Shaping a nanobody against a YafO family toxin

How does one small binder meet a surface that is oily in some places and acidic in others? The target, a type II toxin-antitoxin system YafO family toxin from Photobacterium, presents nonpolar side chains that benefit from burial alongside carboxylates that need water or a polar partner. All structures and binding effects here are computed, and none was measured in an experiment.

Target sequence: MPDDIRIISTKPFRDSFTDDVARDSVKESFLEYKTTNNNIQDGWIFGRDVPYHRPNAVLQAEMQHVHLLTVDSYNEDKQQYNNTSDYHLAYCFNDDQSIYCLLDMLTHEDTESMDIMLNLAELAERFKTHF

Starting nanobody: QVQLQESGGGLVQAGGSLRLSCAVSGSHFSILEVDWYRQAPGKQRELVASLNRRGTTNYADSVKGRFTITRDNAKNTVYLQMNSLKPEDTAVYYCHAIAIVVGPGPVLGDYWGQGTQVTVSS

In silico complex, binder last:
């Protein structure tokens, strides 16, 4: 049942925020999104939500990303899969999807960095080892 | 909400330099990206430079090597250092941010300053 889902986060994710209220808002809204399958939560608009495919390490680590939409990028006439943006919340989950780990907030440009993506893949692999 | 205020524009001779500043203020926000755009009369607004929260930068080809975007997190201020200025750099320069802001309405948003004029004379 989705009601016992846990959300945890990495240090890179937490360090990406200068404001604790803003950081906690993402975590709480992501929890509700996954619990209810409703992609609009408390002003957050979650768009396309798919795996990363490259480099191979992120595919092997089963890393996902969900697009984060602004007012200007959201199109309510489109299905969630077709709502895209350059701003991504990278995450992963354990085998039974009872625990999700928020890895980092990335732009599309960040995903072209081998160093960034390999570091996140390592964090995702450590998460999967423990959970 | 987040407010952006540009400063540092003015008149400069070709070959000269200017530094633009963008002060970001507000409550309960975190900046994901800050950009500089410019718009010359009769032209579309164009991206000049961007800087995301982890320090990744991008520049328009027309300014690469001459302009540098930097940030002072302690002051919540972003700078555009413009060197070797040319008459074609004449435009209104706008600061733009993508930020997470907690409050009524959408949390992730686009915020614009009012612009600062840069005029480069021959």
């Amino acid at each position: 049942m989705p009601d016992d889902i846990r959300i945890i986060s990495t240090k890179p994710f937490r360090d990406s925020f200068t404001d604790d209220v803003a950081r906690d808002s993402v975590k709480e809204s992501f929890l509700e999104y996954k619990t209810t399958n409703n992609n609009i939560q408390d002003g957050w608009i979650f768009g396309r939500d798919v795996p990363y495919h490259r480099p191979n390490a992120v595919l092997q680590a089963e890393m996902q990303h969900v697009h984060l939409l602004t007012v200007d990028s959201y199109n309510e006439d489109k299905q969630q899969y077709n709502n895209t943006s350059d701003y991504h919340l990278a995450y992963c989950f354990n085998d039974d999807q009872s625990i999700y780990c928020l890895l980092d907030m990335l732009t599309h440009e960040d995903t072209e960095s081998m160093d960034i993506m390999l570091n996140l893949a390592e964090l995702a692999e450590r998460f999967k080892t423990h959970f | 909400q987040v407010q952006l205020q540009e400063s540092g524009g003015g008149l400069v001779q070709a070959g000269g330099s200017l530094r633009l500043s963008c002060a970001v203020s507000g409550s309960h926000f975190s900046i994901l990206e800050v950009d500089w755009y410019r718009q010359a009369p009769g032209k579309q607004r164009e991206l000049v430079a961007s800087l995301n929260r982890r320090g990744t930068t991008n520049y328009a080809d027309s300014v690469k090597g001459r302009f540098t975007i930097t940030r002072d997190n302690a002051k919540n201020t972003v700078y555009l250092q413009m060197n070797s200025l040319k008459p074609e750099d004449t435009a209104v320069y706008y600061c733009h941010a993508i930020a997470i802001v907690v409050g009524p309405g959408p949390v992730l948003g686009d915020y614009w300053g009012q612009g600062t004029q840069v005029t480069v004379s021959s």

Residues are numbered sequentially along each chain, not by an antibody scheme. Each variant is made from the incumbent, the best design so far, and compared with it.

What happens with H28Y in the nanobody's CDR1 loop and I98K in CDR3?

Result: predicted binding is essentially unchanged, so the starting design stays. Tyrosine keeps histidine's contact with target V21 but loses its hydrogen bond to D19. Lysine lies against target Y87 as isoleucine does, presumably using its hydrocarbon stem.

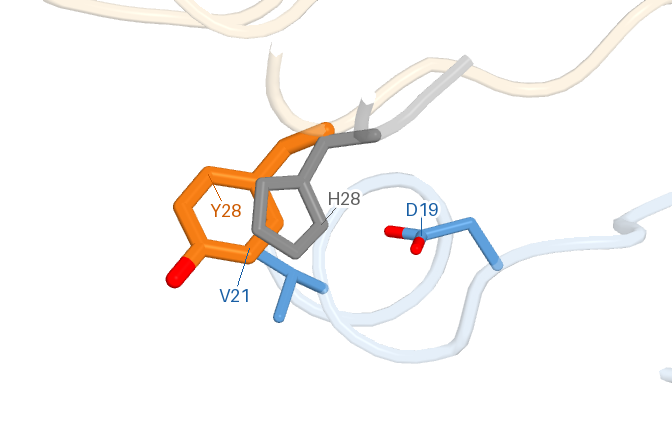
H28Y beside target D19 and V21, with the old side chain gray, the new one orange and target residues blue. Only one of the repeated predictions is pictured each time, with dashes for its possible hydrogen bonds; a bond that most other predictions lack is treated as absent in the text.

What about two arginines, S30R in CDR1 and T56R in CDR2?

Result: computed binding goes down sharply. S30 normally touches target F17 and hydrogen-bonds to the backbone of T18 and D19, while T56 only grazes the target. The variant cannot be placed reliably; crowding at position 30 is plausible, but neither swap is isolated.

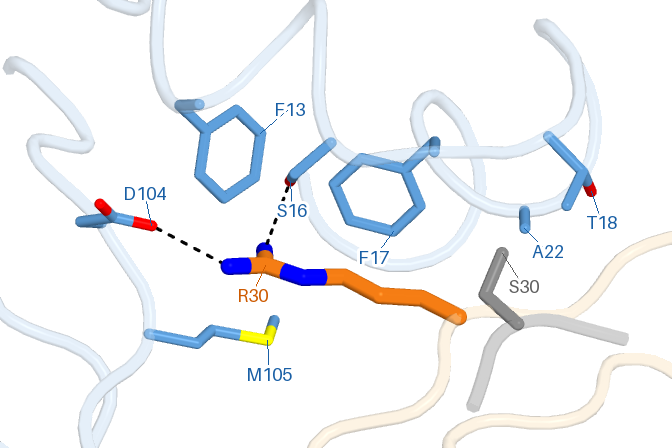
S30R with target S16, F17, T18 and M105.

How does I98F, an aromatic swap in CDR3, fare?

Result: predicted binding holds level, and the swap is dropped. Phenylalanine retains the contact with target Y87 and also reaches T70, but binder N52 and N58 lose hydrogen bonds, perhaps offsetting the gain.

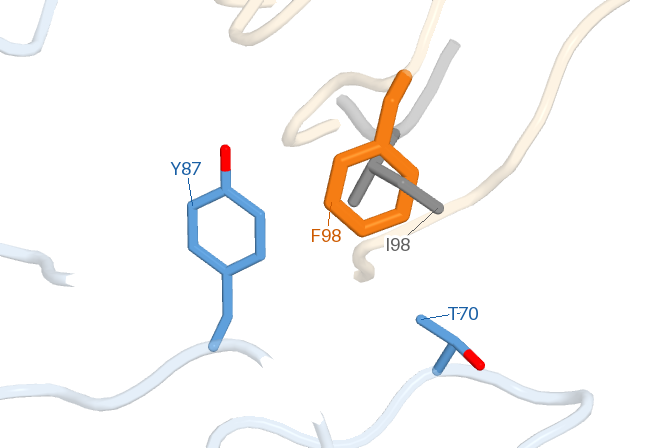
I98F with target T70 and Y87.

What follows from R54K in CDR2 with I100R in CDR3?

Result: the pair is predicted to weaken binding greatly. In the incumbent, R54 forms salt bridges with target D104 and D110, and I100 nestles among target F17, V26 and W44. No dependable complex emerges for the variant. Putting a charge among those nonpolar residues is the likelier problem.

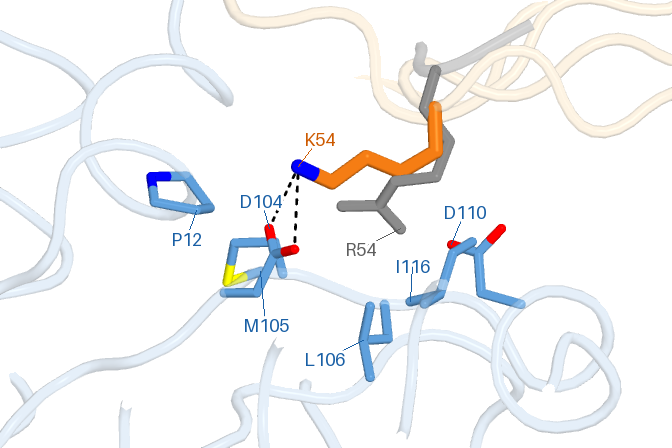
R54K with target D104, M105, D110 and I116.

Suppose we combine E33G in CDR1 with T56Y in CDR2?

Result: computed binding hardly moves, and the incumbent stands. Glycine gives up only glancing contacts with target Y87 and T107. Tyrosine finds target I116, while binder N58 loses its hydrogen bond to target E109.

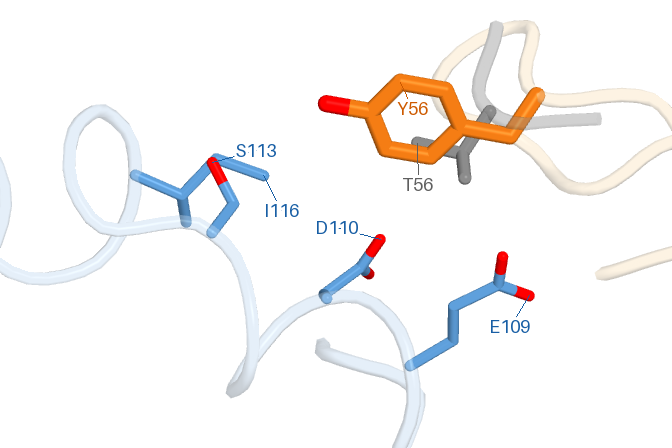
T56Y with target E109, D110 and I116.

And neighboring tyrosines in CDR3, L108Y and G109Y?

Result: predicted binding is reduced. Y108 keeps leucine's contacts with target L68, T70 and Y87 and adds L69, while Y109 reaches target V71. Yet binder N52 and N58 lose hydrogen bonds and I100 leaves target W44, so the added bulk may disturb the overall fit.

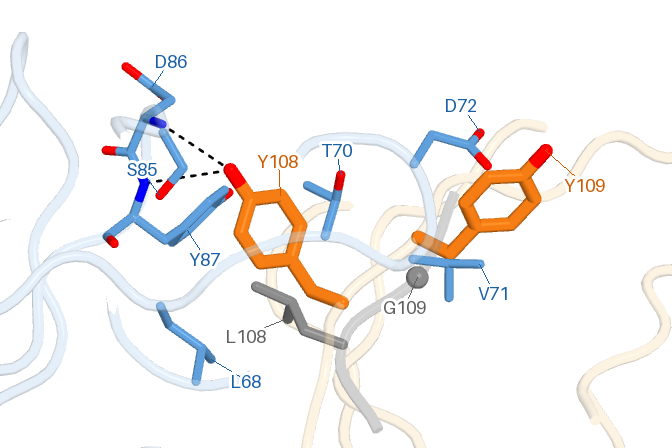
L108Y and G109Y with target L68, T70, V71 and Y87.

What does R54K do alone?

Result: it is predicted to strengthen binding, and this variant becomes the incumbent. Lysine keeps the salt bridge to target D104 and rests against L106, D110 and I116, giving up arginine's bridge to D110 and backbone bond to M105. Binder N52 gains a hydrogen bond to target T107, suggesting that a slimmer cation lets CDR2 settle differently. This also points to I100R as the source of the earlier pair's loss.

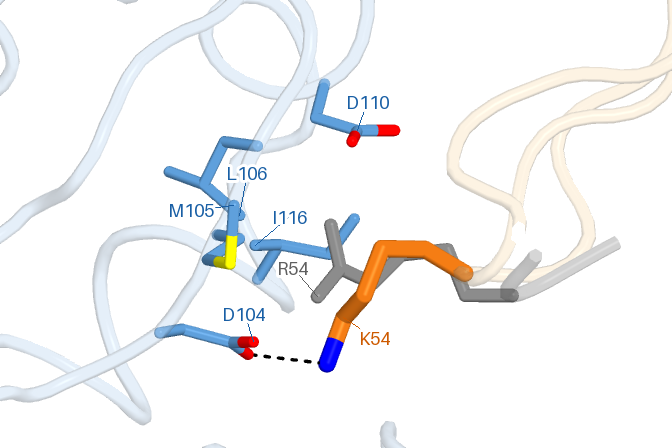
R54K with target D104, L106, D110 and I116.

Where do N58F in CDR2 and I100S in CDR3 take us?

Result: computed binding goes far down. Phenylalanine cannot make asparagine's hydrogen bond to target E109. Serine touches only target W44, where the incumbent's isoleucine covers F17, V26 and M105. Either loss could matter.

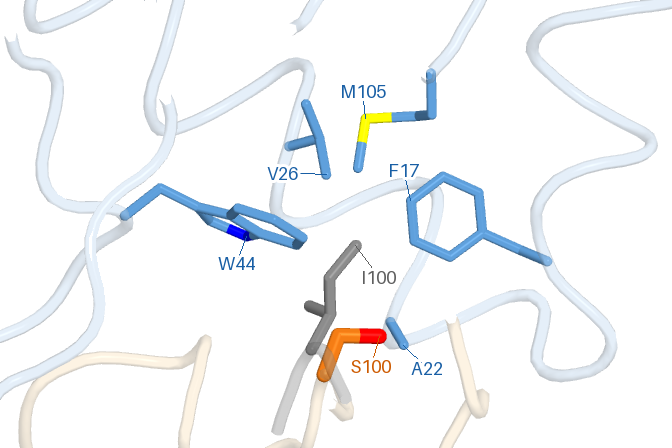
I100S with target F17, V26, W44 and M105.

What if CDR2 takes T56I?

Result: predicted binding is reduced. Threonine now leans on target E109 and hydrogen-bonds to D110, whereas isoleucine merely touches D110. Removing a hydroxyl that partners a carboxylate probably explains the cost.

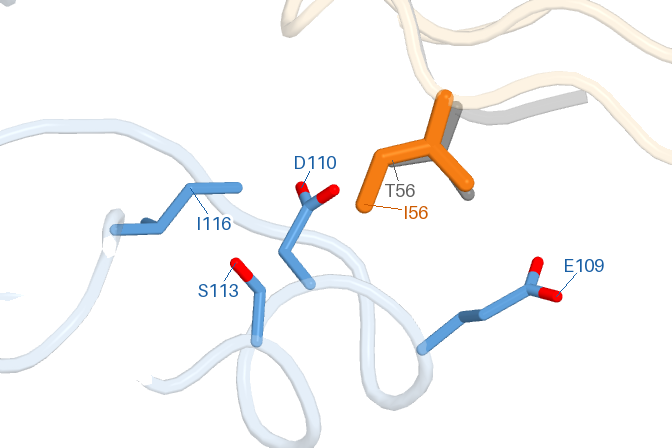
T56I with target E109, D110 and S113.

How about S30T in CDR1 with R53Q in CDR2?

Result: computed binding goes up, and both swaps are carried forward. Threonine keeps the contact with target F17 and makes a backbone hydrogen bond to T18 that the incumbent's serine lacks. Glutamine bonds to the backbone of target S16 and relinquishes arginine's contact with M105. Both may suit this stretch of exposed backbone, but their shares cannot be separated here.

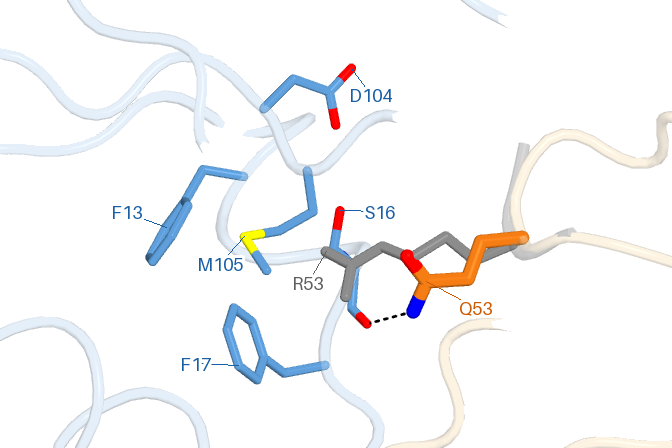
R53Q with target S16, F17, D104 and M105.

What comes of T30L together with K54R?

Result: predicted binding is greatly reduced. Leucine touches target F17 and M105 but has no hydroxyl for the T18 backbone. Arginine preserves the salt bridge to target D104, although it reverses an earlier favorable swap. Both changes may contribute.

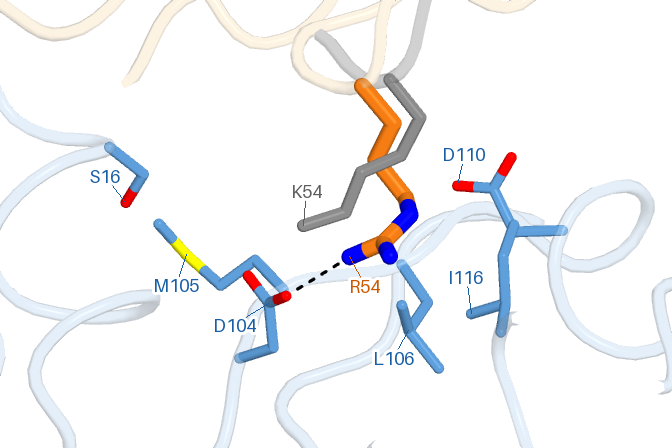
K54R with target D104, L106, D110 and I116.

What do N52R in CDR2 and I98M in CDR3 bring?

Result: predicted binding stays about the same, and neither is kept. Arginine retains asparagine's hydrogen bond to target T107 and trades the one to D110 for salt bridges with D86 and E109. Methionine takes over the contact with target Y87. The new bridges may only repay the cost of stripping water from their charges.

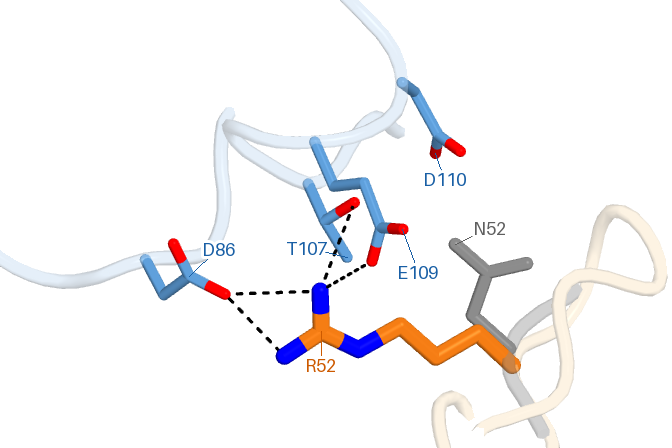
N52R with target D86, T107, E109 and D110.

What happens when E33Q in CDR1 accompanies T56I?

Result: predicted binding is improved, giving a new incumbent. Glutamine loses glutamate's hydrogen bond to target Y87, and isoleucine extends threonine's contact with target E109 to D110. T56 has already lost its hydrogen bond in this background, so replacing it may now cost less. Removing a negative charge near an acidic surface could also help.

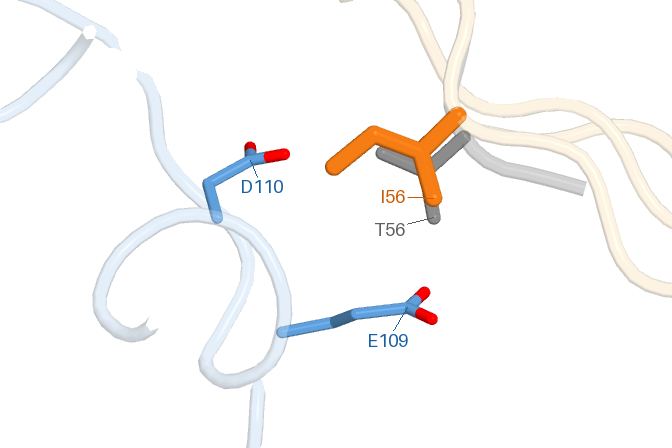
T56I with target E109 and D110.

How do Q53K in CDR2 and P104F in CDR3 fare?

Result: together they are predicted to weaken binding. Lysine keeps touching target S16 and adds a salt bridge to D104 and a backbone bond to M105. Phenylalanine, however, loses proline's contact with target D42, and binder I100 and P106 leave target W44. Proline may help hold CDR3 in shape, though it is not tested alone.

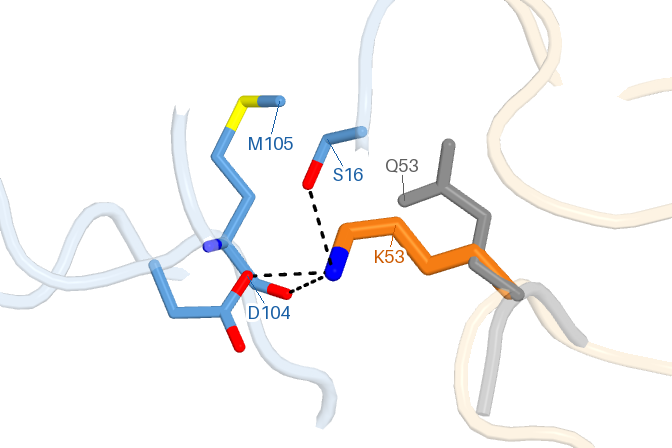
Q53K with target S16, D104 and M105.

What about H28I and T30S, both in CDR1?

Result: computed binding drops steeply. Isoleucine still touches target V21 but loses histidine's hydrogen bond and packing with D19. Serine keeps the backbone bond to target T18 but loses threonine's bonds to the S16 backbone and T18 side chain.

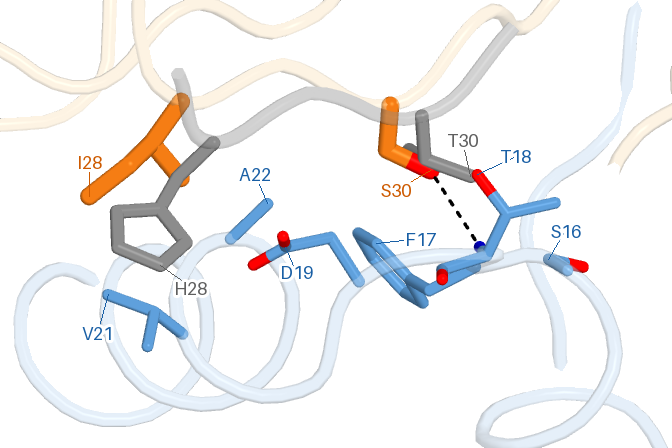
T30S and H28I with target S16, T18, D19 and V21.

And T30S by itself?

Result: predicted binding is reduced, though less severely. Serine loses the same bonds while gaining one to the backbone of target D19, so threonine's methyl may help orient its hydroxyl. H28I apparently adds to the previous loss. Since the H28Y variant loses histidine's hydrogen bond without a net penalty, a ring there may matter more than that bond.

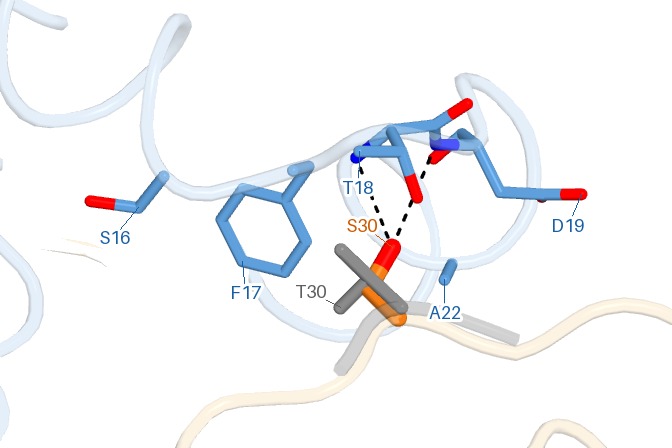
T30S with target S16, F17, T18 and D19.

The best design overall carries S30T, E33Q, R53Q, R54K and T56I, and its predicted binding is much stronger than that of the start.

Final nanobody: QVQLQESGGGLVQAGGSLRLSCAVSGSHFTILQVDWYRQAPGKQRELVASLNQKGITNYADSVKGRFTITRDNAKNTVYLQMNSLKPEDTAVYYCHAIAIVVGPGPVLGDYWGQGTQVTVSS

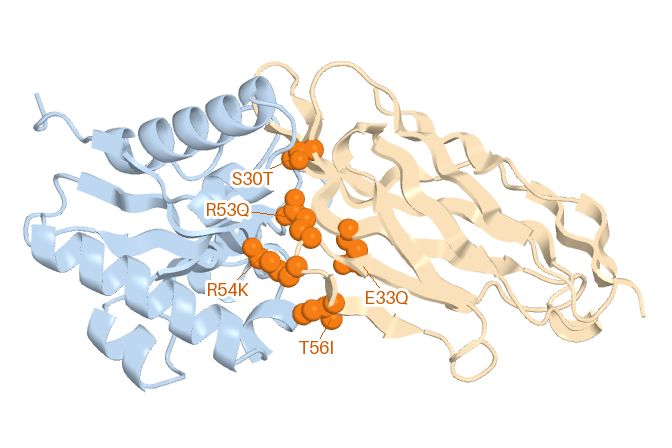
The final complex, with the target pale blue, the binder pale orange and side chains that differ from the start as orange spheres.

So what does this target want? The predictions favor a nonpolar CDR3, with I100 against target F17, V26 and W44, L108 against target L68 and Y87, and P104 retained. Binder position 98 tolerates several side chains that can lie on target Y87. In CDR1 they favor threonine at 30 for the target backbone, and probably a ring at 28. In CDR2 they favor lysine over arginine at 54, facing target D104, with N52 and N58 supplying hydrogen bonds nearby. Binder Q53, Q33 and I56 are supported only in combination.

The predictions argue against charged or small polar residues at binder position 100, large ones at 30, paired tyrosines at 108 and 109, and removing the hydroxyl at 56 while it has a partner. Extra salt bridges alone do not guarantee a predicted gain.